The target is an autophagy-related protein from Rhodamnia argentea.

Target sequence: MANSDFKLQRPFEMRRAEAARIREKYPDRIPVIVERADRSNISDIDKRKYLVPADITAGQLVYVVRKRIKLSPEKALFIFVKNTLPPTASLMSAIYEEFKDEDGFLYLTYSGENSFGFRAE

Starting minibinder: QNENDEDTAGYNVIRKFKNEEEYLSFVRKSIEKAKEKGYNSLTQEEKSVLYDYAYDGFGEEYLKQFQ

Predicted structure:
């Protein structure tokens, strides 16, 4: 069972209303929740709410998240959507349309281990 | 369409990157070492960063975005 602290702290209708306001006011931005996966050895993220340009890639978002958690260059970082590791070249707009939550947010988890949806070598 | 609106309070508002010179330097050195001495010559740190770089699409195409 995936546990989102954001979902636990805010009722569905409040989350839905917030996401709707963002999408109406900023139609080329995506409201994203970024949280640490359970049992990850990586530092917890300082702020979990992101406004993400729809025209950047998943890889560009990973780059930003690395900076925000100040991850050492030698450490791996993986960002998952519903246990799937999206291709880094995927546009955030495409990811949003496929994986957005019923409340209108896109939920991502990050981990130092590729234990979800990792493509085999 | 302004990131300073009250509706964006509490959000990290992502903008275009200016540069990550230190990150690019490490990746560049790791790629050069791998090309010269082979992938297996890399330390675990270098392998991890290069793996993330290549796997996440931070390869040469990603670097061109900063030029």
């Amino acid at each position: 069972m995936a546990n989102s602290d954001f979902k636990l702290q805010r009722p569905f209708e409040m989350r839905r209303a917030e996401a709707a306001r963002i999408r109406e006011k900023y139609p080329d931005r995506i409201p994203v929740i970024v949280e640490r996966a359970d049992r990850s050895n990586i530092s917890d993220i300082d702020k979990r709410k992101y406004l993400v340009p729809a025209d950047i890639t998943a890889g560009q978002l990973v780059y930003v998240v690395r900076k925000r958690i100040k991850l050492s260059p030698e450490k791996a970082l993986f960002i998952f959507v519903k246990n799937t590791l999206p291709p880094t070249a995927s546009l955030m707009s495409a990811i949003y349309e496929e994986f957005k939550d019923e409340d209108g947010f896109l939920y991502l988890t990050y981990s130092g281990e590729n234990s979800f949806g990792f493509r085999a070598e | 369409q302004n990131e300073n609106d009250e509706d964006t309070a509490g959000y990290n508002v992502i903008r275009k990157f200016k540069n990550e010179e230190e990150y690019l330097s490490f990746v560049r050195k790791s790629i050069e070492k791998a090309k010269e001495k082979g992938y297996n010559s890399l330390t675990q740190e270098e392998k991890s960063v290069l793996y993330d770089y290549a796997y996440d699409g931070f390869g040469e195409e990603y670097l061109k975005q900063f030029q």

Every structure and binding change here is a computer prediction, with nothing measured in the lab.

Round 1 is N12H. The binder's Asn12 sits in a loop, pairing its backbone with the target's Lys49 and Leu51, and it both touches and hydrogen-bonds to Lys47, Tyr50 and Arg68. If this swap goes ahead, the starting design is predicted to be outperformed, so the variant becomes the parent, the design that further swaps build on. His12 keeps the backbone pairing and the Arg68 hydrogen bond, though the bonds to Lys47 and Tyr50 go. Its flat ring may simply sit better against Tyr50 and Arg68.

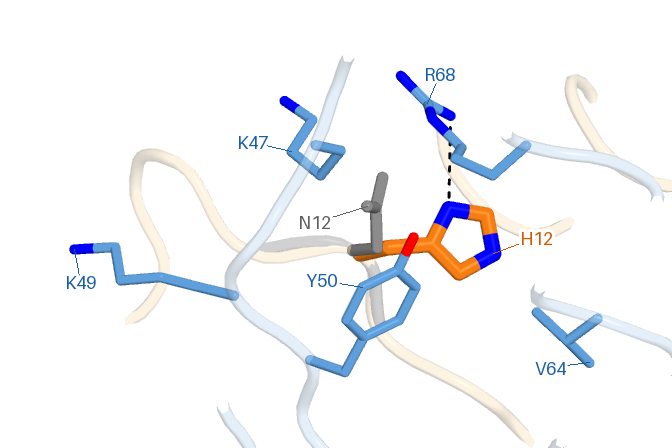
N12H, with the old side chain in gray, the new one in orange, and target residues including Lys49, Tyr50 and Arg68 in blue. The close-ups each come from a single predicted structure, whose polar contacts are dashed; the text goes by what most predictions agree on, which may be fewer bonds.

Round 2 tries I14F in the same loop. Ile14 pairs its backbone with the target's Leu51 and rests against Pro53 and Val64. The expected effect on affinity is detrimental, and the parent stays. Phe14 keeps those contacts and adds the target's Val52 and Ile56, but the binder's Lys16 loses its hydrogen bond and packing with target Asp55. The ring's shape may suit this hydrophobic patch poorly, displacing the neighboring loop.

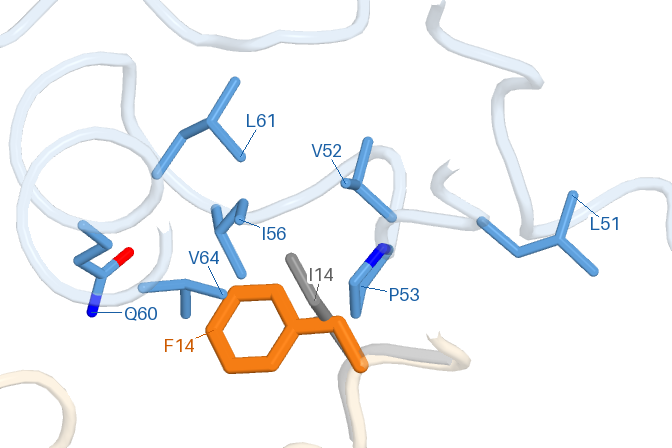
I14F among target residues Val52, Pro53, Ile56 and Val64.

Round 3 is Y11L. The loop's Tyr11 lies against the target's Ile22, Lys49, Tyr50 and Leu51 and hydrogen-bonds to Glu18. The prediction is that this swap probably impairs binding severely, so Tyr11 stays. The variant cannot be placed reliably on the target. Leucine has neither the broad ring nor the hydroxyl, and the site plausibly depends on one or both.

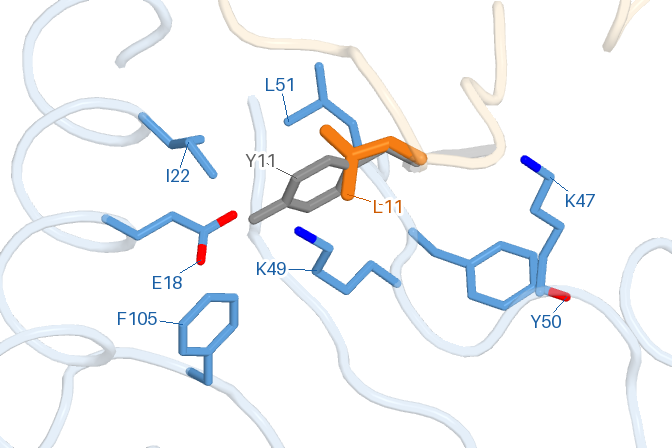
Y11L with target residues Glu18, Ile22, Lys49, Tyr50 and Leu51.

Round 4 combines two loop swaps, I14W/K16R. Ile14 touches the target's Pro53 and Val64, while Lys16 leans on target Ile56 and makes a salt bridge and a hydrogen bond with Asp55. Modelling against the target places the pair far below the parent, and both swaps are dropped. No trustworthy bound structure emerges. Tryptophan is a reasonable suspect after the phenylalanine result, but its effect cannot be separated from the arginine's.

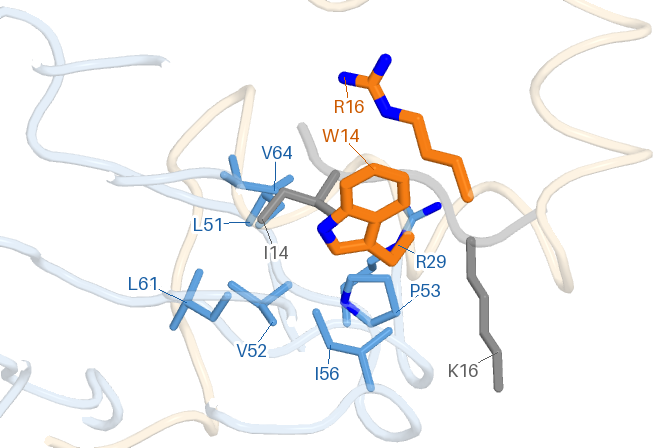
I14W/K16R laid onto the earlier design's pose, near target residues Pro53, Ile56 and Val64.

Round 5 moves to the binder's second helix with D52R, where Asp52 touches the target's Lys67. The variant is predicted to associate far less readily than the parent and is set aside. Its position on the target is too uncertain to read contacts from. A likely problem is the charge reversal, which puts a long, positive side chain beside a lysine.

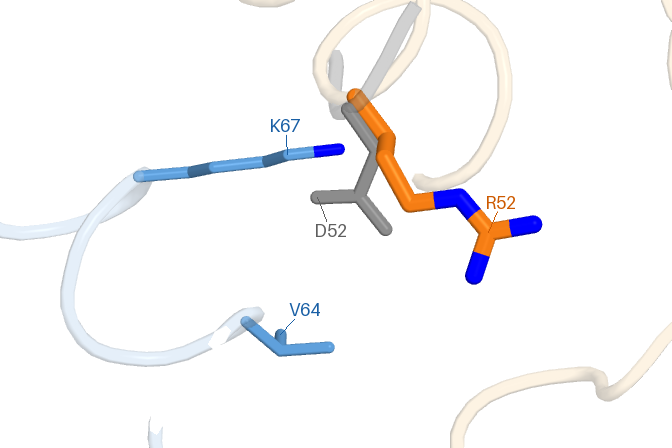
D52R laid onto the earlier design's pose, beside target residues Val64 and Lys67.

Round 6 is F66L, in the third helix, where Phe66 has no lasting contact with the target. The computed verdict is a probable wash, so the parent is kept. Leu66 finds no stable partner either, which may explain why the ring is dispensable in this parent.

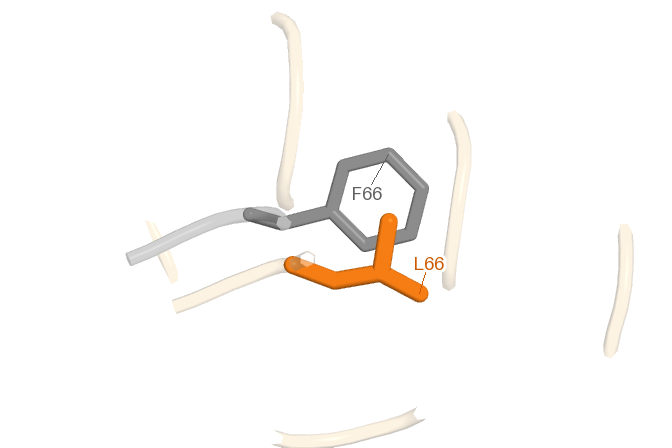
F66L, with no target residue close enough to draw.

Round 7 tries N2V near the binder's N-terminus, where Asn2 only grazes the target's Tyr26. With this swap, the parent is expected to be roughly matched as a binder, and it stays in place. Val2 settles against the target's Tyr26 and Arg29, and the binder's Glu60 gains a salt bridge to target Lys70. The additions bring no clear benefit, perhaps because contacts made by a flexible tail are worth little.

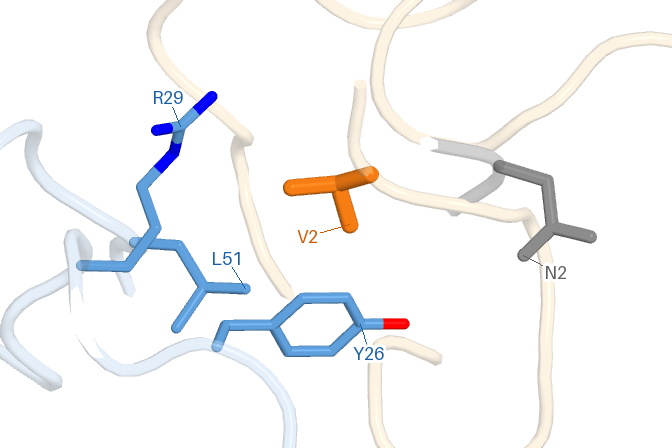
N2V near target residues Tyr26, Arg29 and Leu51, with the old binder laid onto the new pose.

Round 8 is N4D, at a loop position with no consistent target partner. Essentially no effect on affinity is expected, and Asn4 is retained. Asp4 also stays unengaged, so its new charge presumably has nothing to act on.

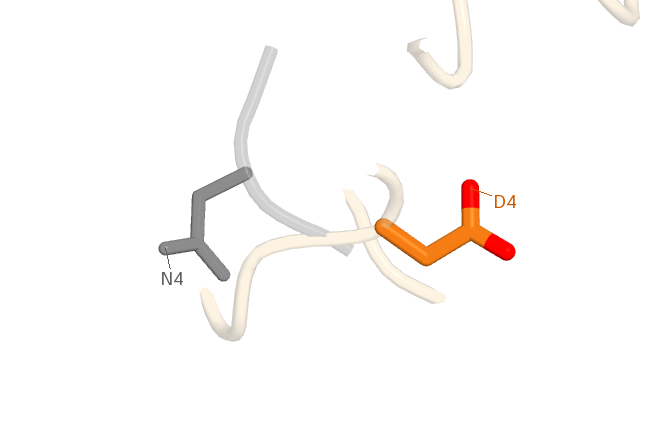
N4D, with the old binder laid onto the new pose and no target residue within drawing range.

Round 9 returns to Asn2, and its faint contact with the target's Tyr26, with N2D. In the model this probably makes no difference to binding, so the parent carries on. Asp2 holds on to nothing on the target. With hydrophobic and acidic replacements faring alike, this position seems to contribute little.

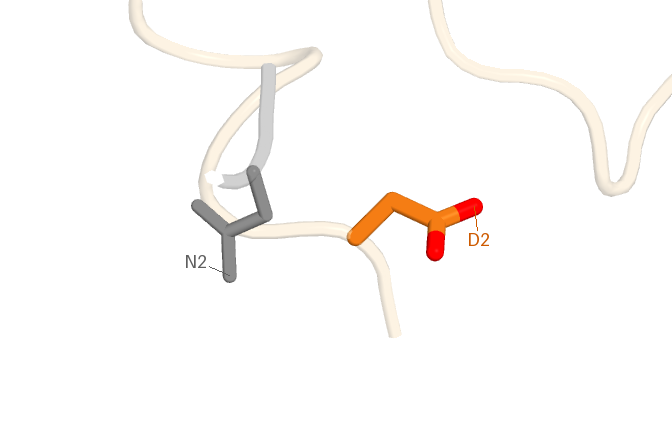
N2D, with the old binder laid onto the new pose and no target residue near enough to show.

Round 10 is Y51E. The binder's Tyr51, in the second helix, lies against the target's Lys67 and Arg68. The calculation ranks the variant above the parent, and it takes over, carrying N12H/Y51E. Glu51 forms a salt bridge with Arg68. Elsewhere, the binder's Tyr11 picks up target Phe105, and its Asp52 lets go of Lys67. An acid suits this basic patch, though removing the bulky ring may matter as much as adding the charge.

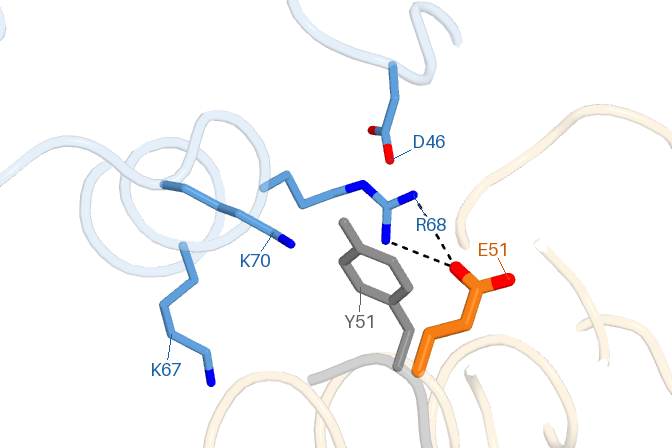
Y51E with target residues Asp46, Lys67, Arg68 and Lys70.

Round 11 tries E45K in the same helix, where Glu45 makes a salt bridge with the target's Arg29. This variant is expected to bind much less readily than the parent, so Glu45 stays. The model finds no convincing way to seat it. The simplest reading is that an attraction to Arg29 has become a repulsion.

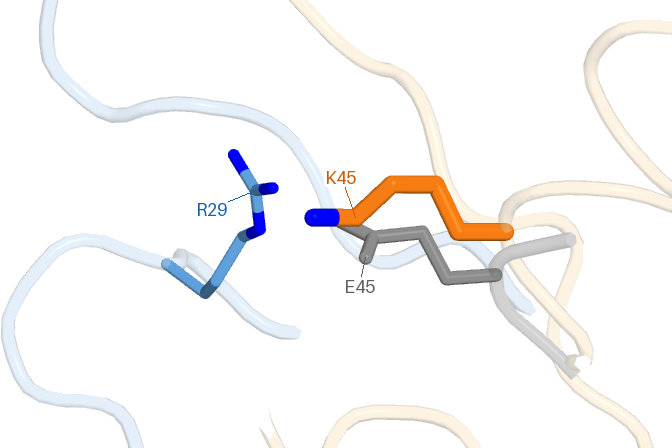
E45K beside target residue Arg29.

Round 12 is H12Y/Y55R. Besides its backbone pairing, His12 touches the target's Lys47, Tyr50 and Arg68 and hydrogen-bonds to that arginine. The binder's Tyr55, in the second helix, hydrogen-bonds to target Asp46 and lies along Lys67, Arg68 and Lys70. The forecast on this target is a probable impairment, and neither swap is kept.

Tyr12 preserves the backbone pairing but loses the Arg68 hydrogen bond. Arg55 gains a salt bridge to Asp46 and a hydrogen bond to the backbone of Arg68, yet brings its positive charge close to Arg68 and Lys70. Either the lost bond or the crowded charges could be responsible.

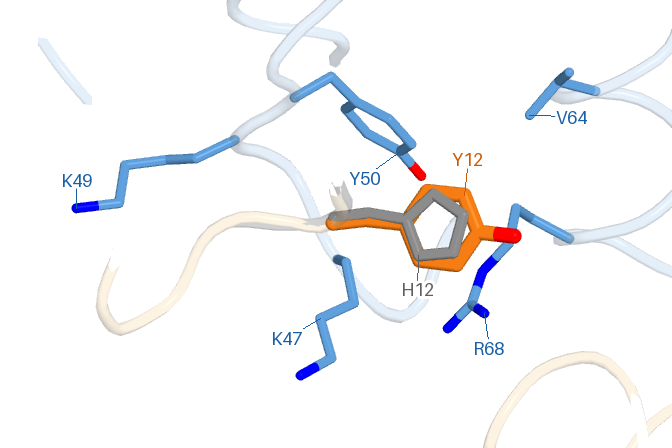
H12Y with target residues Lys47, Lys49, Tyr50 and Arg68.

Round 13 changes two of the binder's acids with D7E/E51M. The loop's Asp7 forms salt bridges with the target's Arg21 and Lys25, and Glu51 forms one with Arg68. If both swaps are made, the parent is predicted to be about equalled, so it remains. Glu7 touches both its partners but bridges only to Lys25, while Met51 rests on Arg68. The binder also gains contacts from Asp52 to target Lys67 and from Glu60 to target Lys70. The effects may offset each other, but the result hints that position 51 can do without a salt bridge.

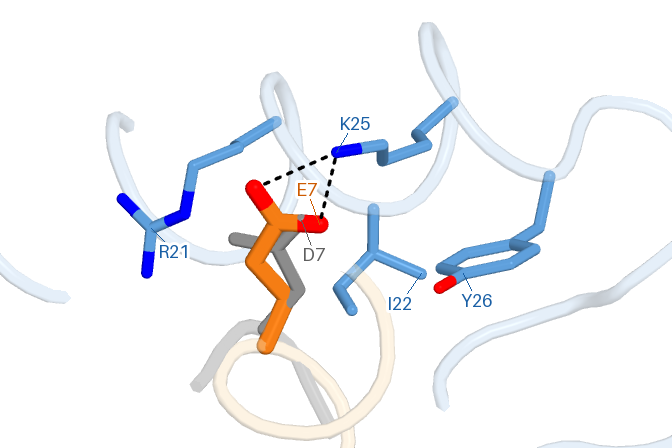
D7E near target residues Arg21, Ile22, Lys25 and Tyr26.

Round 14 is K16R/E45N. Lys16 engages the target's Asp55 and Ile56, and Glu45 pairs with its Arg29. The modelled effect on affinity is strongly detrimental, and the parent is unchanged. Arg16 retains only the Ile56 contact, Asn45 has no steady partner, and the backbone of the binder's Ile14 loses a hydrogen bond to Arg29. Losing the charge pairs is a plausible cause, though neither swap is tested alone.

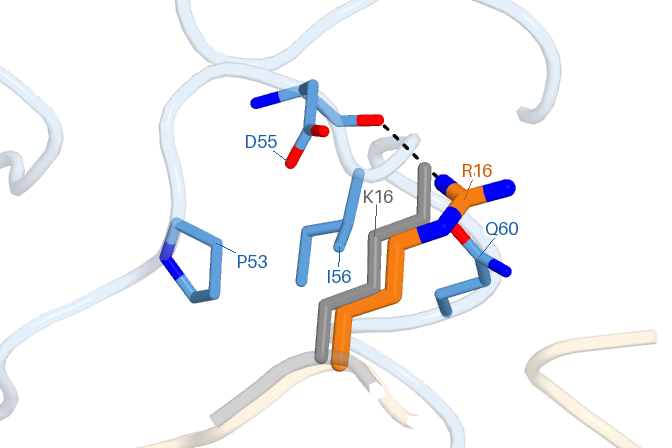
K16R with target residues Pro53, Asp55, Ile56 and Gln60.

Round 15 tries Y55E/Q65A. Tyr55 hydrogen-bonds to the target's Asp46 and lies along Lys67, Arg68 and Lys70, while Gln65, in the binder's third helix, has no regular contact. Prediction puts this variant far above the parent, and both swaps join N12H/Y51E in the new one.

Glu55 makes a salt bridge to Lys70 and a backbone hydrogen bond to Lys67. Ala65 touches the target's Tyr63 and makes a backbone hydrogen bond to Gln60. The binder's Glu61 also reaches Tyr63 and bridges to Lys67, while its Glu51 and Asp56 lose their salt bridges. The acid probably complements the lysines, and the small alanine may let the third helix come closer, but this round cannot divide the credit.

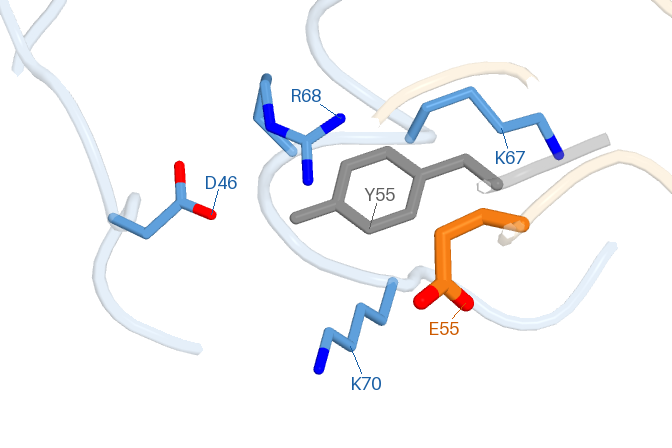
Y55E among target residues Asp46, Lys67, Arg68 and Lys70.

Round 16 is I14L. Ile14 still pairs with the backbone of the target's Leu51 and touches Pro53 and Val64. By the model's estimate, the swap probably weakens binding a great deal, and it is dropped. Leu14 keeps all those contacts and even adds a backbone hydrogen bond to target Arg29, so the local contacts do not explain the result. Farther away, the binder's Asp52 and Glu55 lose contact with target Lys67. Isoleucine's branch next to the backbone may hold the loop in a shape that the replacements cannot reproduce.

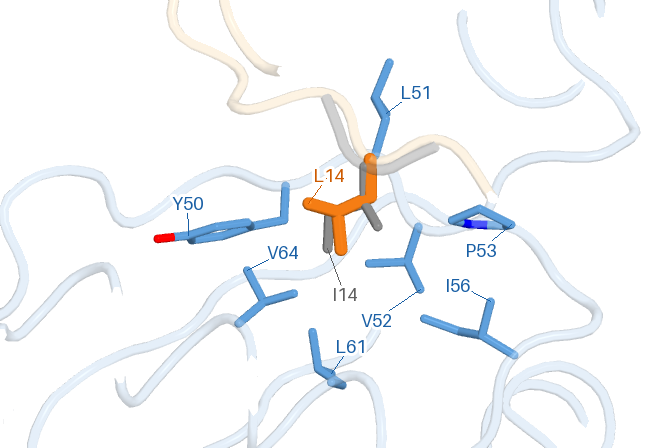
I14L with target residues Leu51, Val52, Pro53 and Val64.

Round 17 is Y23Q/E55L. Tyr23, in the binder's first helix, just brushes the target's Tyr63, and Glu55 engages target Lys67 and Lys70. The variant is computed to associate less readily than the parent, which stays. Gln23 makes no lasting contact, and Leu55 merely rests on Lys67. The binder's Glu61 also loses its bridge to Lys67, although His12 and Glu51 regain bonds to target Arg68. The missing charge at position 55 is a likely cause, but Y23Q may contribute.

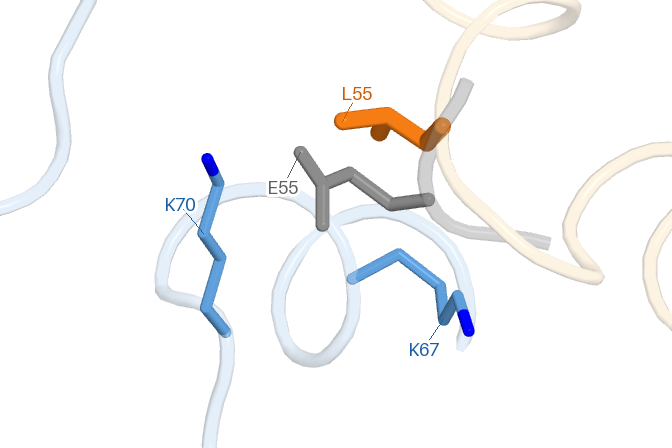
E55L beside target residues Lys67 and Lys70.

Round 18 tries E55S alone, replacing the glutamate that touches the target's Lys67 and bridges to Lys70. The predicted result is a probable impairment, so Glu55 is retained. Ser55 hydrogen-bonds to target Arg68 but reaches neither lysine. The binder's Glu61 again loses its Lys67 bridge, and its Phe66 comes away from target Tyr63. This suggests that glutamate's charge and reach matter, perhaps partly by keeping the third helix in position.

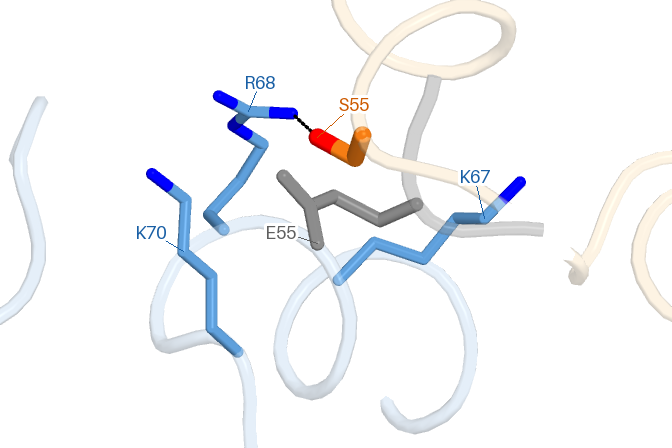
E55S with target residues Lys67, Arg68 and Lys70.

The best design of the series is the round 15 variant, N12H/Y51E/Y55E/Q65A. It is predicted to bind far better than the start, and its interface is modelled with confidence.

Final sequence: QNENDEDTAGYHVIRKFKNEEEYLSFVRKSIEKAKEKGYNSLTQEEKSVLEDYAEDGFGEEYLKAFQ

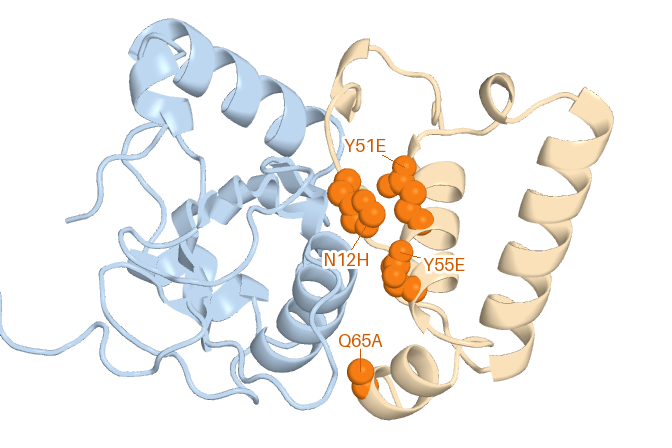
The whole final complex, with the target in pale blue, the binder in pale orange and the N12H/Y51E/Y55E/Q65A side chains as orange spheres.

For this target, the predictions favor a binder loop whose positions 12 and 14 pair with the backbone of the target's strand at Lys49 and Leu51. That loop does best with tyrosine at 11, reaching target Glu18, histidine at 12, against target Tyr50 and Arg68, and isoleucine at 14, against target Pro53 and Val64. Shape seems to count for more than hydrophobicity alone, since leucine at 11 or 14 and aromatic rings at 14 all appear in poorer variants.

Around the loop, the predictions favor acids facing the target's basic residues: Glu45 at Arg29, and Asp52, Glu55 and Glu61 along Lys67, Arg68 and Lys70. Positive charges at binder positions 45, 52 and 55 are best avoided, and Lys16 is worth keeping beside target Asp55. Position 51 prefers glutamate to tyrosine, though it may not need the charge. Alanine at 65, tested only alongside Glu55, goes with a third helix that lies against target Tyr63. The swaps tried at binder positions 2 and 4 leave predicted binding about where it was.